The target is a bacterial GIY-YIG catalytic domain protein.

Target sequence: MDPGPRRGDGGMMEKKFWVYMLASKEYGTLYIGVTSDLKKRIWEHKSKVAEGFTEKYDVQNLVWFEEHQNAESAITREKQMKEWKREWKLNRIKDMNPEWRDLYEDICK

Starting binder sequence: QLLHNYSATQLRIMLRIAVRERRIVKRRGENKALAAFLYNMIIEIRIVLLEYENAGVDGAYAYGFDEDEDEDEEEQ

Backbone model:
């Protein structure tokens, strides 16, 4: 890209991207998403501002997340995870969050 | 990339169309090359939208909902 036309290059934000999983409850319905602002995105899900699947089925608890350094890596990982068997997703949740706590409070602190 | 010439609003429209078209093409099963092309275009659009969101671009796809984010119904 030519550096001339790019917008937003004066921002103070670090380039951080997140792949995350939400659950409706322990061993419940799972949702996989990607964002550049995890705290804001989870808030949007919980507040039902984000219309769609998670709003429809009350899938709101942050049960797993993973940091990425660029958008391509995050999108690639998300697509890979969407192809996983449910058992494999559950194993990743159990590794990070065996008690299925809503991790939202942790990332807000 | 050529996709960075489009606004976030334009990219979201393009994304919605590409997702719908890919779904139709896959159901018909007649054109695997077109399905693959649409898949790659969807990925590229999503990458740019995510970069826009990180940069604070108004109208970027901040809410992460599109037709390609399947409900993870878990073997239903």
């Amino acid at each position: 890209m030519d550096p001339g036309p790019r917008r937003g290059d004066g921002g103070m934000m670090e380039k951080k991207f997140w792949v995350y999983m939400l659950a409706s409850k322990e061993y419940g319905t799972l949702y996989i998403g990607v964002t550049s602002d995890l705290k804001k995105r989870i808030w949007e899900h919980k507040s039902k501002v984000a219309e769609g699947f998670t709003e429809k089925y009350d899938v709101q608890n942050l049960v797993w997340f993973e940091e990425h350094q660029n958008a391509e890596s995050a999108i690639t990982r998300e697509k890979q995870m969407k192809e996983w068997k449910r058992e494999w997703k559950l194993n990743r949740i159990k590794d990070m969050n065996p008690e299925w706590r809503d991790l939202y409070e942790d990332i807000c602190k | 990339q050529l996709l960075h010439n489009y606004s976030a609003t334009q990219l979201r429209i393009m994304l919605r169309i590409a997702v719908r078209e890919r779904r139709i093409v896959k159901r018909r099963g007649e054109n695997k090359a077109l399905a693959a092309f649409l898949y790659n275009m969807i990925i590229e659009i999503r990458i740019v939208l995510l970069e826009y969101e990180n940069a604070g671009v108004d109208g970027a796809y901040a809410y992460g909902f599109d037709e390609d984010e399947d409900e993870d119904e878990e073997e239903q």

Every structure here is a model, and every effect on binding comes from a calculation rather than an experiment.

## Round 1: R46N

We begin with R46N, which is predicted to diminish binding. In the binder's second helix, R46 rests against target I75 and forms a salt bridge with E78, despite the nearby positive K79 and K82. Asparagine lacks both the reach and the charge, which may be why the variant cannot be placed reliably on the target. We keep arginine.

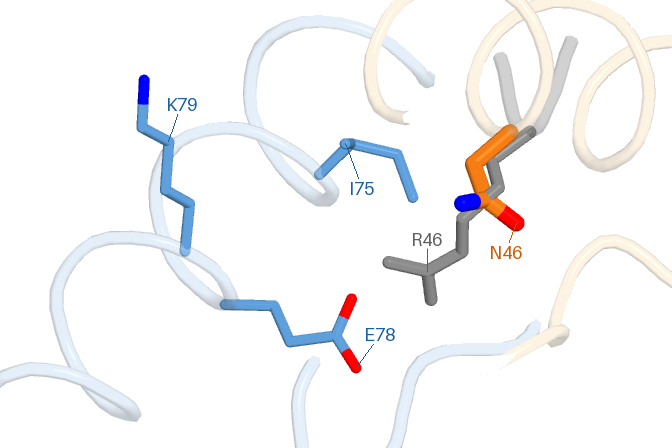
R46N beside target I75, E78 and K79, with the old side chain gray, the new one orange and target residues blue. Here and below, any dashes link polar atoms that lie close in one sampled model; the text counts only contacts that most of the models share.

## Round 2: N54R

With N54R, the modelled interaction gets weaker. Binder N54, further along that helix, lies against target F17 and makes a backbone hydrogen bond with S36. The variant has no dependable binding geometry, perhaps because arginine is too long for this spot. The starting design remains the running best.

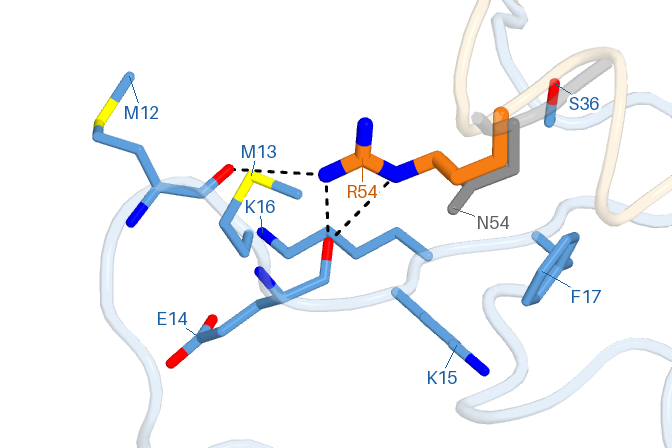
N54R with target K15, K16, F17 and S36.

## Round 3: A55V and F65W

Together, A55V and F65W are strongly disfavored by the calculation. Binder A55, in the second helix, has no lasting contact, while F65, in the following loop, leans on target Y31. Both side chains grow, so crowding is possible, but the variant's placement is too uncertain to blame either. Both are dropped.

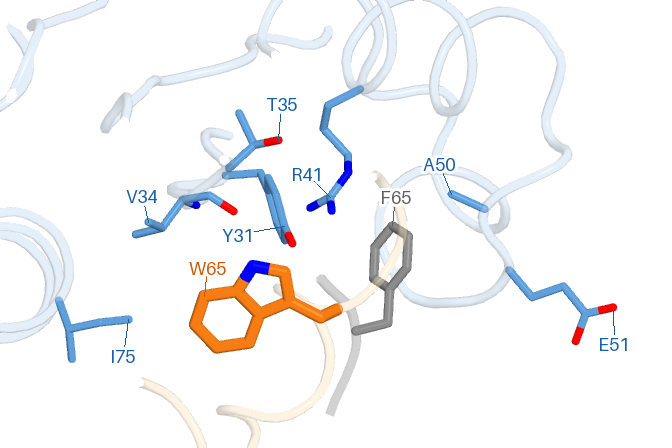
F65W laid onto the earlier design's pose, near target Y31, V34 and R41.

## Round 4: Y39R

Y39R leaves predicted binding essentially unchanged. The binder's tyrosine, in the second helix, only grazes target K79. Arginine finds no stable partner, and the binder shifts. This position seems to contribute little, and tyrosine stays.

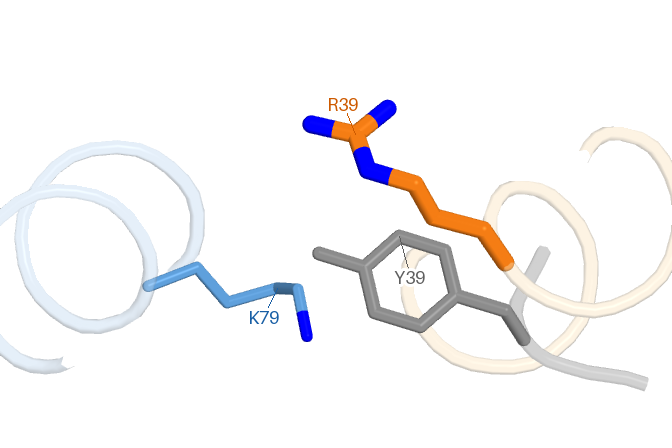
Y39R near target K79.

## Round 5: E71F

E71F is predicted to boost binding. The glutamate in the binder's tail has no regular partner, whereas phenylalanine settles against target Y31, F53, T54 and V59, a largely aromatic and nonpolar patch suited to a ring. The binder repositions, and its D72 gains a backbone-to-backbone hydrogen bond with target L30, plus backbone hydrogen bonding and packing with R86. The ring plausibly anchors the tail. This becomes the running best.

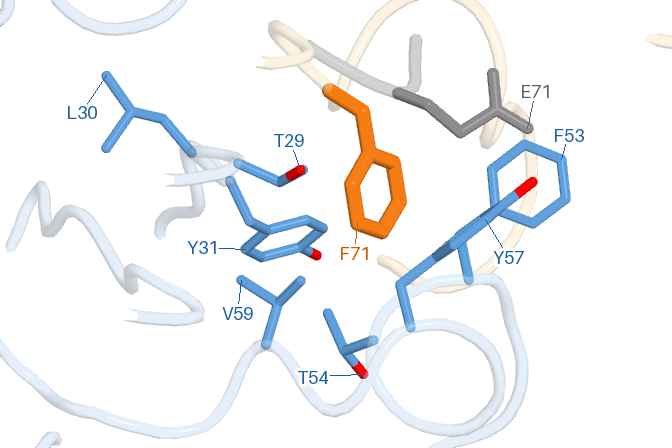
E71F among target Y31, F53, T54, Y57 and V59.

## Round 6: D70N

The calculation is indifferent to D70N. In the binder's tail, either residue lies against target Y31 and pairs its backbone with I32. The salt bridge to target K82 becomes a hydrogen bond, and binder F71 adds contact with target Y57. The charge therefore looks dispensable, though we retain D70.

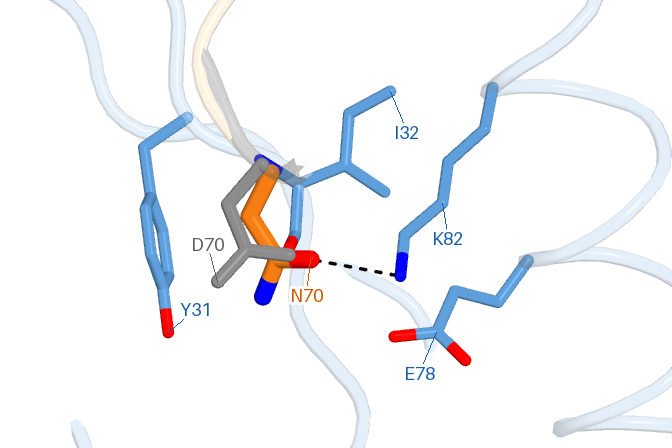
D70N with target Y31, I32, E78 and K82.

## Round 7: E74D

E74D underperforms in silico. Near the binder's end, E74 forms a salt bridge with target K25 and touches G28. Aspartate, one carbon shorter, merely brushes target R86. The binder moves, and its D72 loses its hold on target L30 and R86, although F71 picks up target K82. Reach seems to matter as well as charge, so E74 stays.

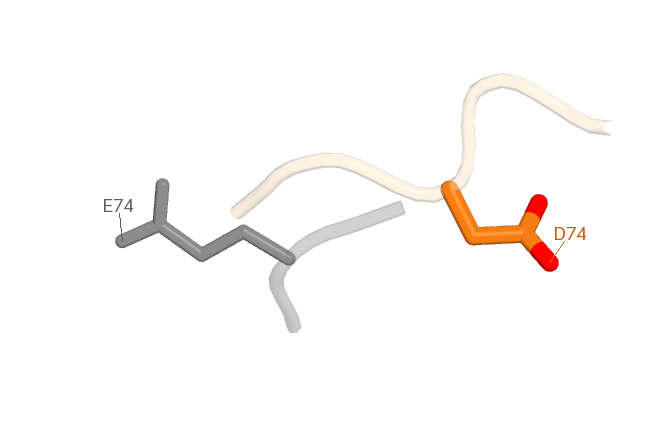
E74D, with the old binder laid onto the new pose and no target residue close enough to draw.

## Round 8: N54A and Y63D

The modelled interaction gets much stronger with N54A and Y63D. Binder A54 keeps the contact with target F17 and makes backbone hydrogen bonds with K15 and S36, so the asparagine side chain appears unnecessary.

In the binder's loop, Y63 lay against target R41 and hydrogen-bonded to E44. D63 instead forms a salt bridge with R41, hydrogen-bonds to Y20 and the V34 backbone, and nestles against G33 and V34. A compact carboxylate suits this cluster of hydrogen-bond donors. Binder G64 also gains a backbone hydrogen bond with target Y31. We cannot divide the credit, and both mutations enter the running best.

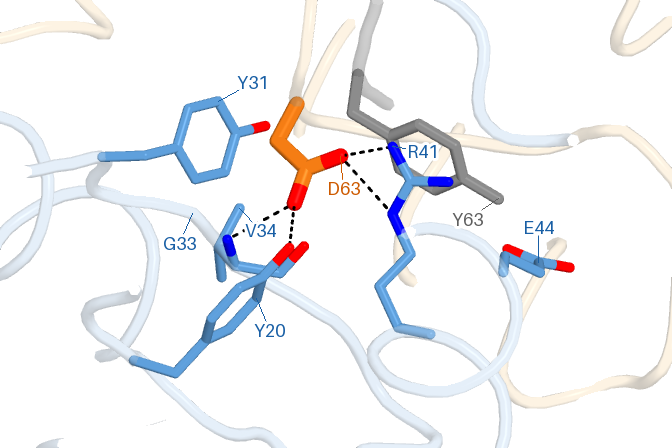
Y63D with target Y20, G33, V34, R41 and E44.

## Round 9: G64A, D70E and F71E

The combination of G64A, D70E and F71E is disfavored by the calculation. All these binder loop positions disengage as the pose changes. G64 loses its bond with target Y31, D70 its links to Y31, I32 and K82, and F71 its aromatic patch. Binder D63 also lets go of target Y20 and G33. Any of the mutations could be responsible, and none is kept.

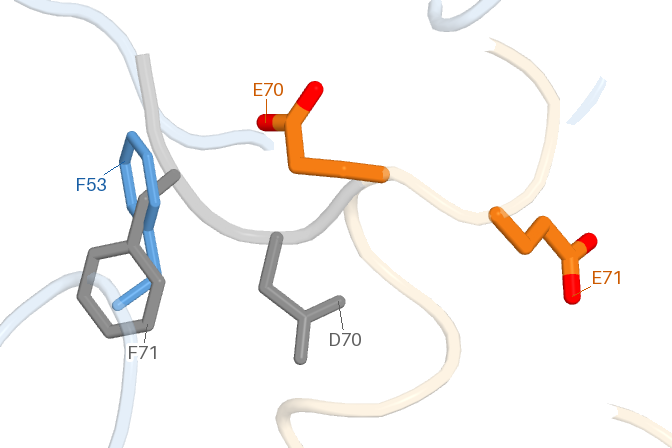
F71E and D70E near target F53, with the old binder laid onto the new pose.

## Round 10: I43T and F71E

Pairing I43T with F71E makes little difference in silico. In the binder's second helix, I43 hardly reaches target I75, while threonine touches K79 and hydrogen-bonds to it. Binder E71 abandons the aromatic patch for target T29, and D63 again loses target Y20 and G33. A gain at 43 may offset these losses, but that is an inference. The running best stands.

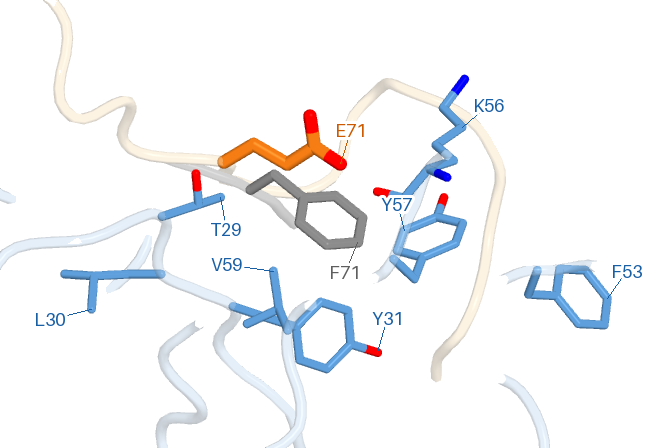
F71E with target T29, Y31, F53, Y57 and V59.

## Round 11: E53K and Y61D

E53K with Y61D is predicted to diminish binding sharply. Binder E53, in the second helix, hydrogen-bonds to target T35 and the S36 backbone; lysine cannot accept such bonds and makes only glancing contact. In the loop, binder Y61 lay against target R41 and E44, whereas aspartate puts a negative charge beside E44. Lost bonds and repulsion could both contribute, and we discard the pair.

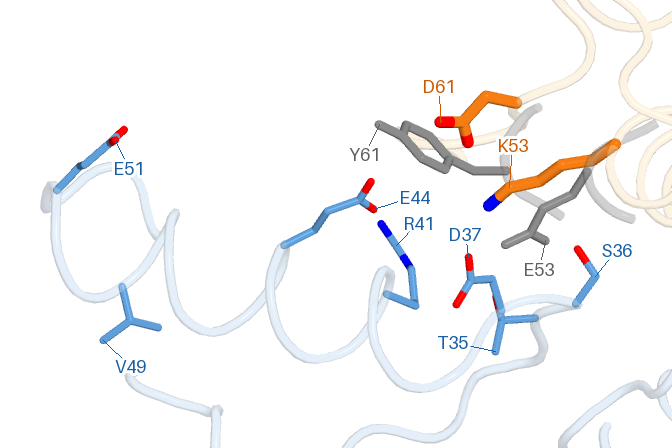
E53K and Y61D near target T35, S36, R41 and E44.

## Round 12: L50Q, A62V and E73F

L50Q, A62V and E73F together underperform by a wide margin in silico. Binder L50, in the second helix, fills a mostly nonpolar pocket formed by target F17, V34, T35, S36, A71 and I75. In the binder's loop, A62 skims target V34, and E73 hydrogen-bonds to Y57. The variant yields no trustworthy arrangement. A polar glutamine in the pocket is a plausible cause, though it is not isolated. Nothing carries forward.

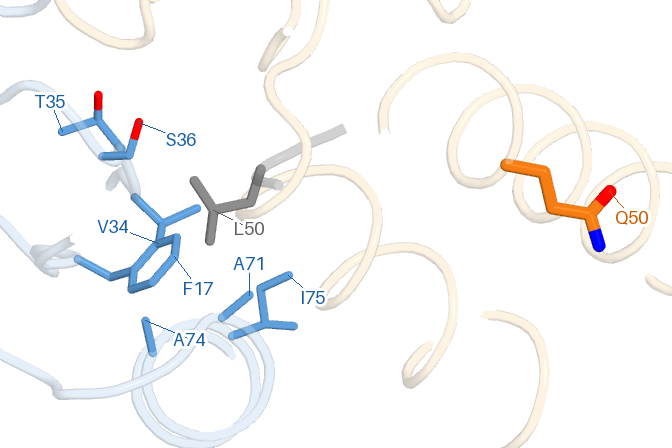
L50Q laid onto the earlier design's pose, among target F17, V34, A71 and I75.

## Round 13: L50N and D70N

With L50N and D70N, the modelled interaction gets far weaker. Of the pocket's residues, binder N50 touches only target F17. Binder N70 keeps the backbone pairing with target I32 and hydrogen-bonds to Y31 and K82. Since D70N alone was neutral in an earlier design, losing leucine's nonpolar fit is the likelier cause. The running best is unchanged.

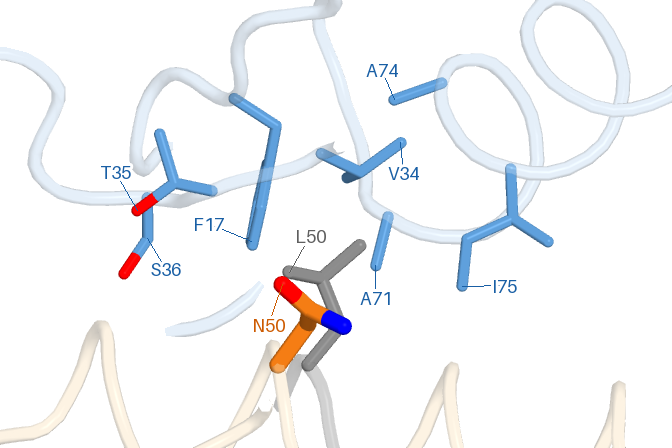
L50N with target F17, V34, T35, S36, A71 and I75.

## Round 14: E30D, D58A and F71E

The calculation disfavors E30D, D58A and F71E as a set. All sit in binder loops. Position 30 has no persistent contact either way, and D58 gives up only a faint touch on target K40. Without the ring at 71, the binder loses its packing in the aromatic patch. It also shifts, and its E67 loses a salt bridge to target K56 and a hydrogen bond to Y57. F71E is the natural suspect, but it is not tested alone. We keep none of them.

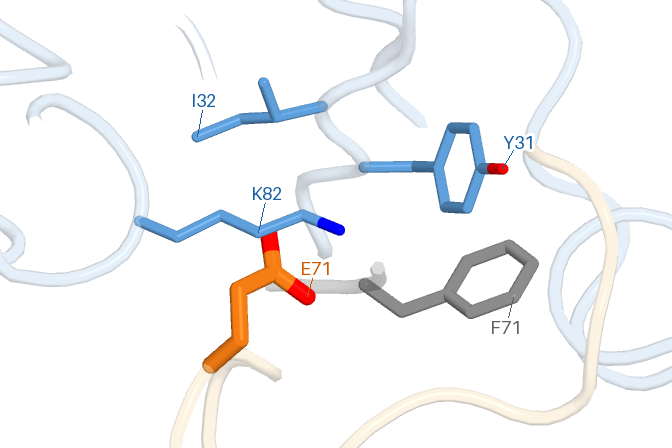
F71E near target Y31, I32 and K82, with the old binder laid onto the new pose.

## Round 15: Y61R and E73D

Predicted binding holds about level with Y61R and E73D. Binder R61 trades the tyrosine's packing for a position near the like-charged target R41. Binder D73 still touches target Y57 but loses the hydrogen bond. Elsewhere, binder E53 gains a salt bridge with R41, while the bridges to target K25 and K56 disappear. The contacts do not clearly explain the tie, and neither mutation is adopted.

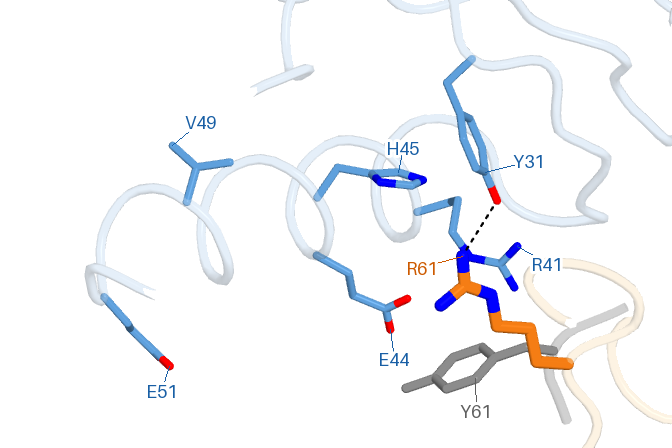
Y61R near target R41, E44 and H45.

## Round 16: L2P, T9A and I43T

L2P, T9A and I43T are jointly favored by the calculation. Binder positions 2, near the N-terminus, and 9, in the first helix, make no sustained target contact before or after. T43 again hydrogen-bonds to target K79, now with F71 present. Binder R46 no longer sits close to that like-charged lysine, though binder E69 loses its salt bridge to it. Threonine offers the most direct explanation, but indirect effects of the other mutations remain possible. All are kept.

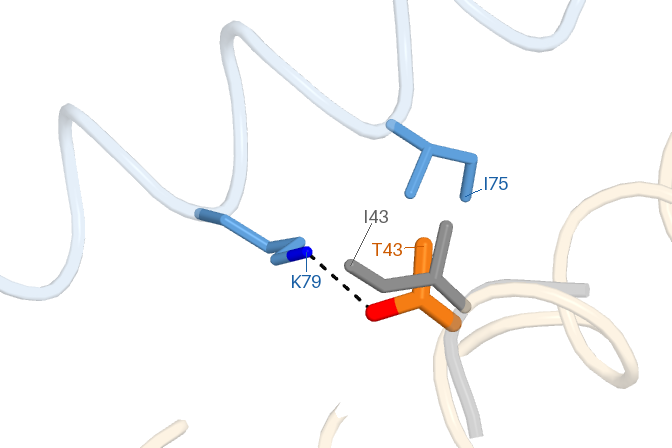
I43T beside target I75 and K79.

## What the target wants

The best design overall carries L2P, T9A, I43T, N54A, Y63D and E71F. It is predicted to bind far more strongly than the start, with a confidently modelled interface.

Final binder sequence: QPLHNYSAAQLRIMLRIAVRERRIVKRRGENKALAAFLYNMITEIRIVLLEYEAAGVDGAYADGFDEDEDFDEEEQ

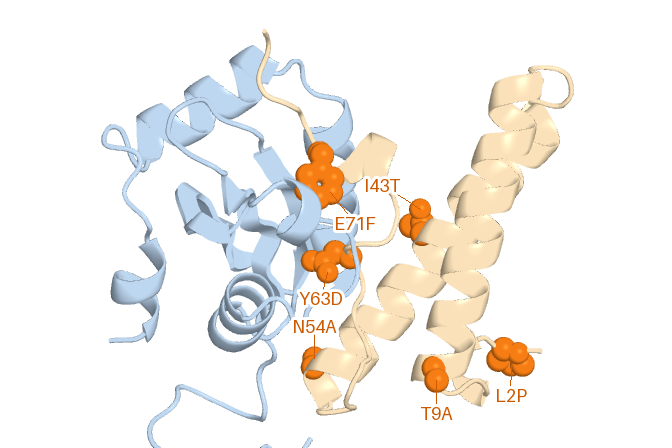
The final complex, with the target pale blue, the binder pale orange and side chains that differ from the start as orange spheres.

Along the binder's second helix, the predictions favor leucine at 50 for the nonpolar pocket, arginine at 46 to reach target E78, and a small residue at 54. With less certainty, they favor hydrogen-bonding partners: glutamate at 53 for target T35 and S36, and threonine at 43 for K79.

In the binder's loop and tail, they favor aspartate at 63 for target Y20 and R41, an aromatic ring at 71 for the patch around Y31 and F53, and glutamate at 74 to reach K25. Backbone hydrogen bonds at binder positions 64, 70 and 72 appear to secure this stretch, while the charge at 70 seems optional.

The predictions argue against polar residues at binder position 50, arginine at 54, and the shorter asparagine at 46 or aspartate at 74. They also disfavor combining lysine at 53 with aspartate at 61, and no variant that gives up the ring at 71 comes out ahead.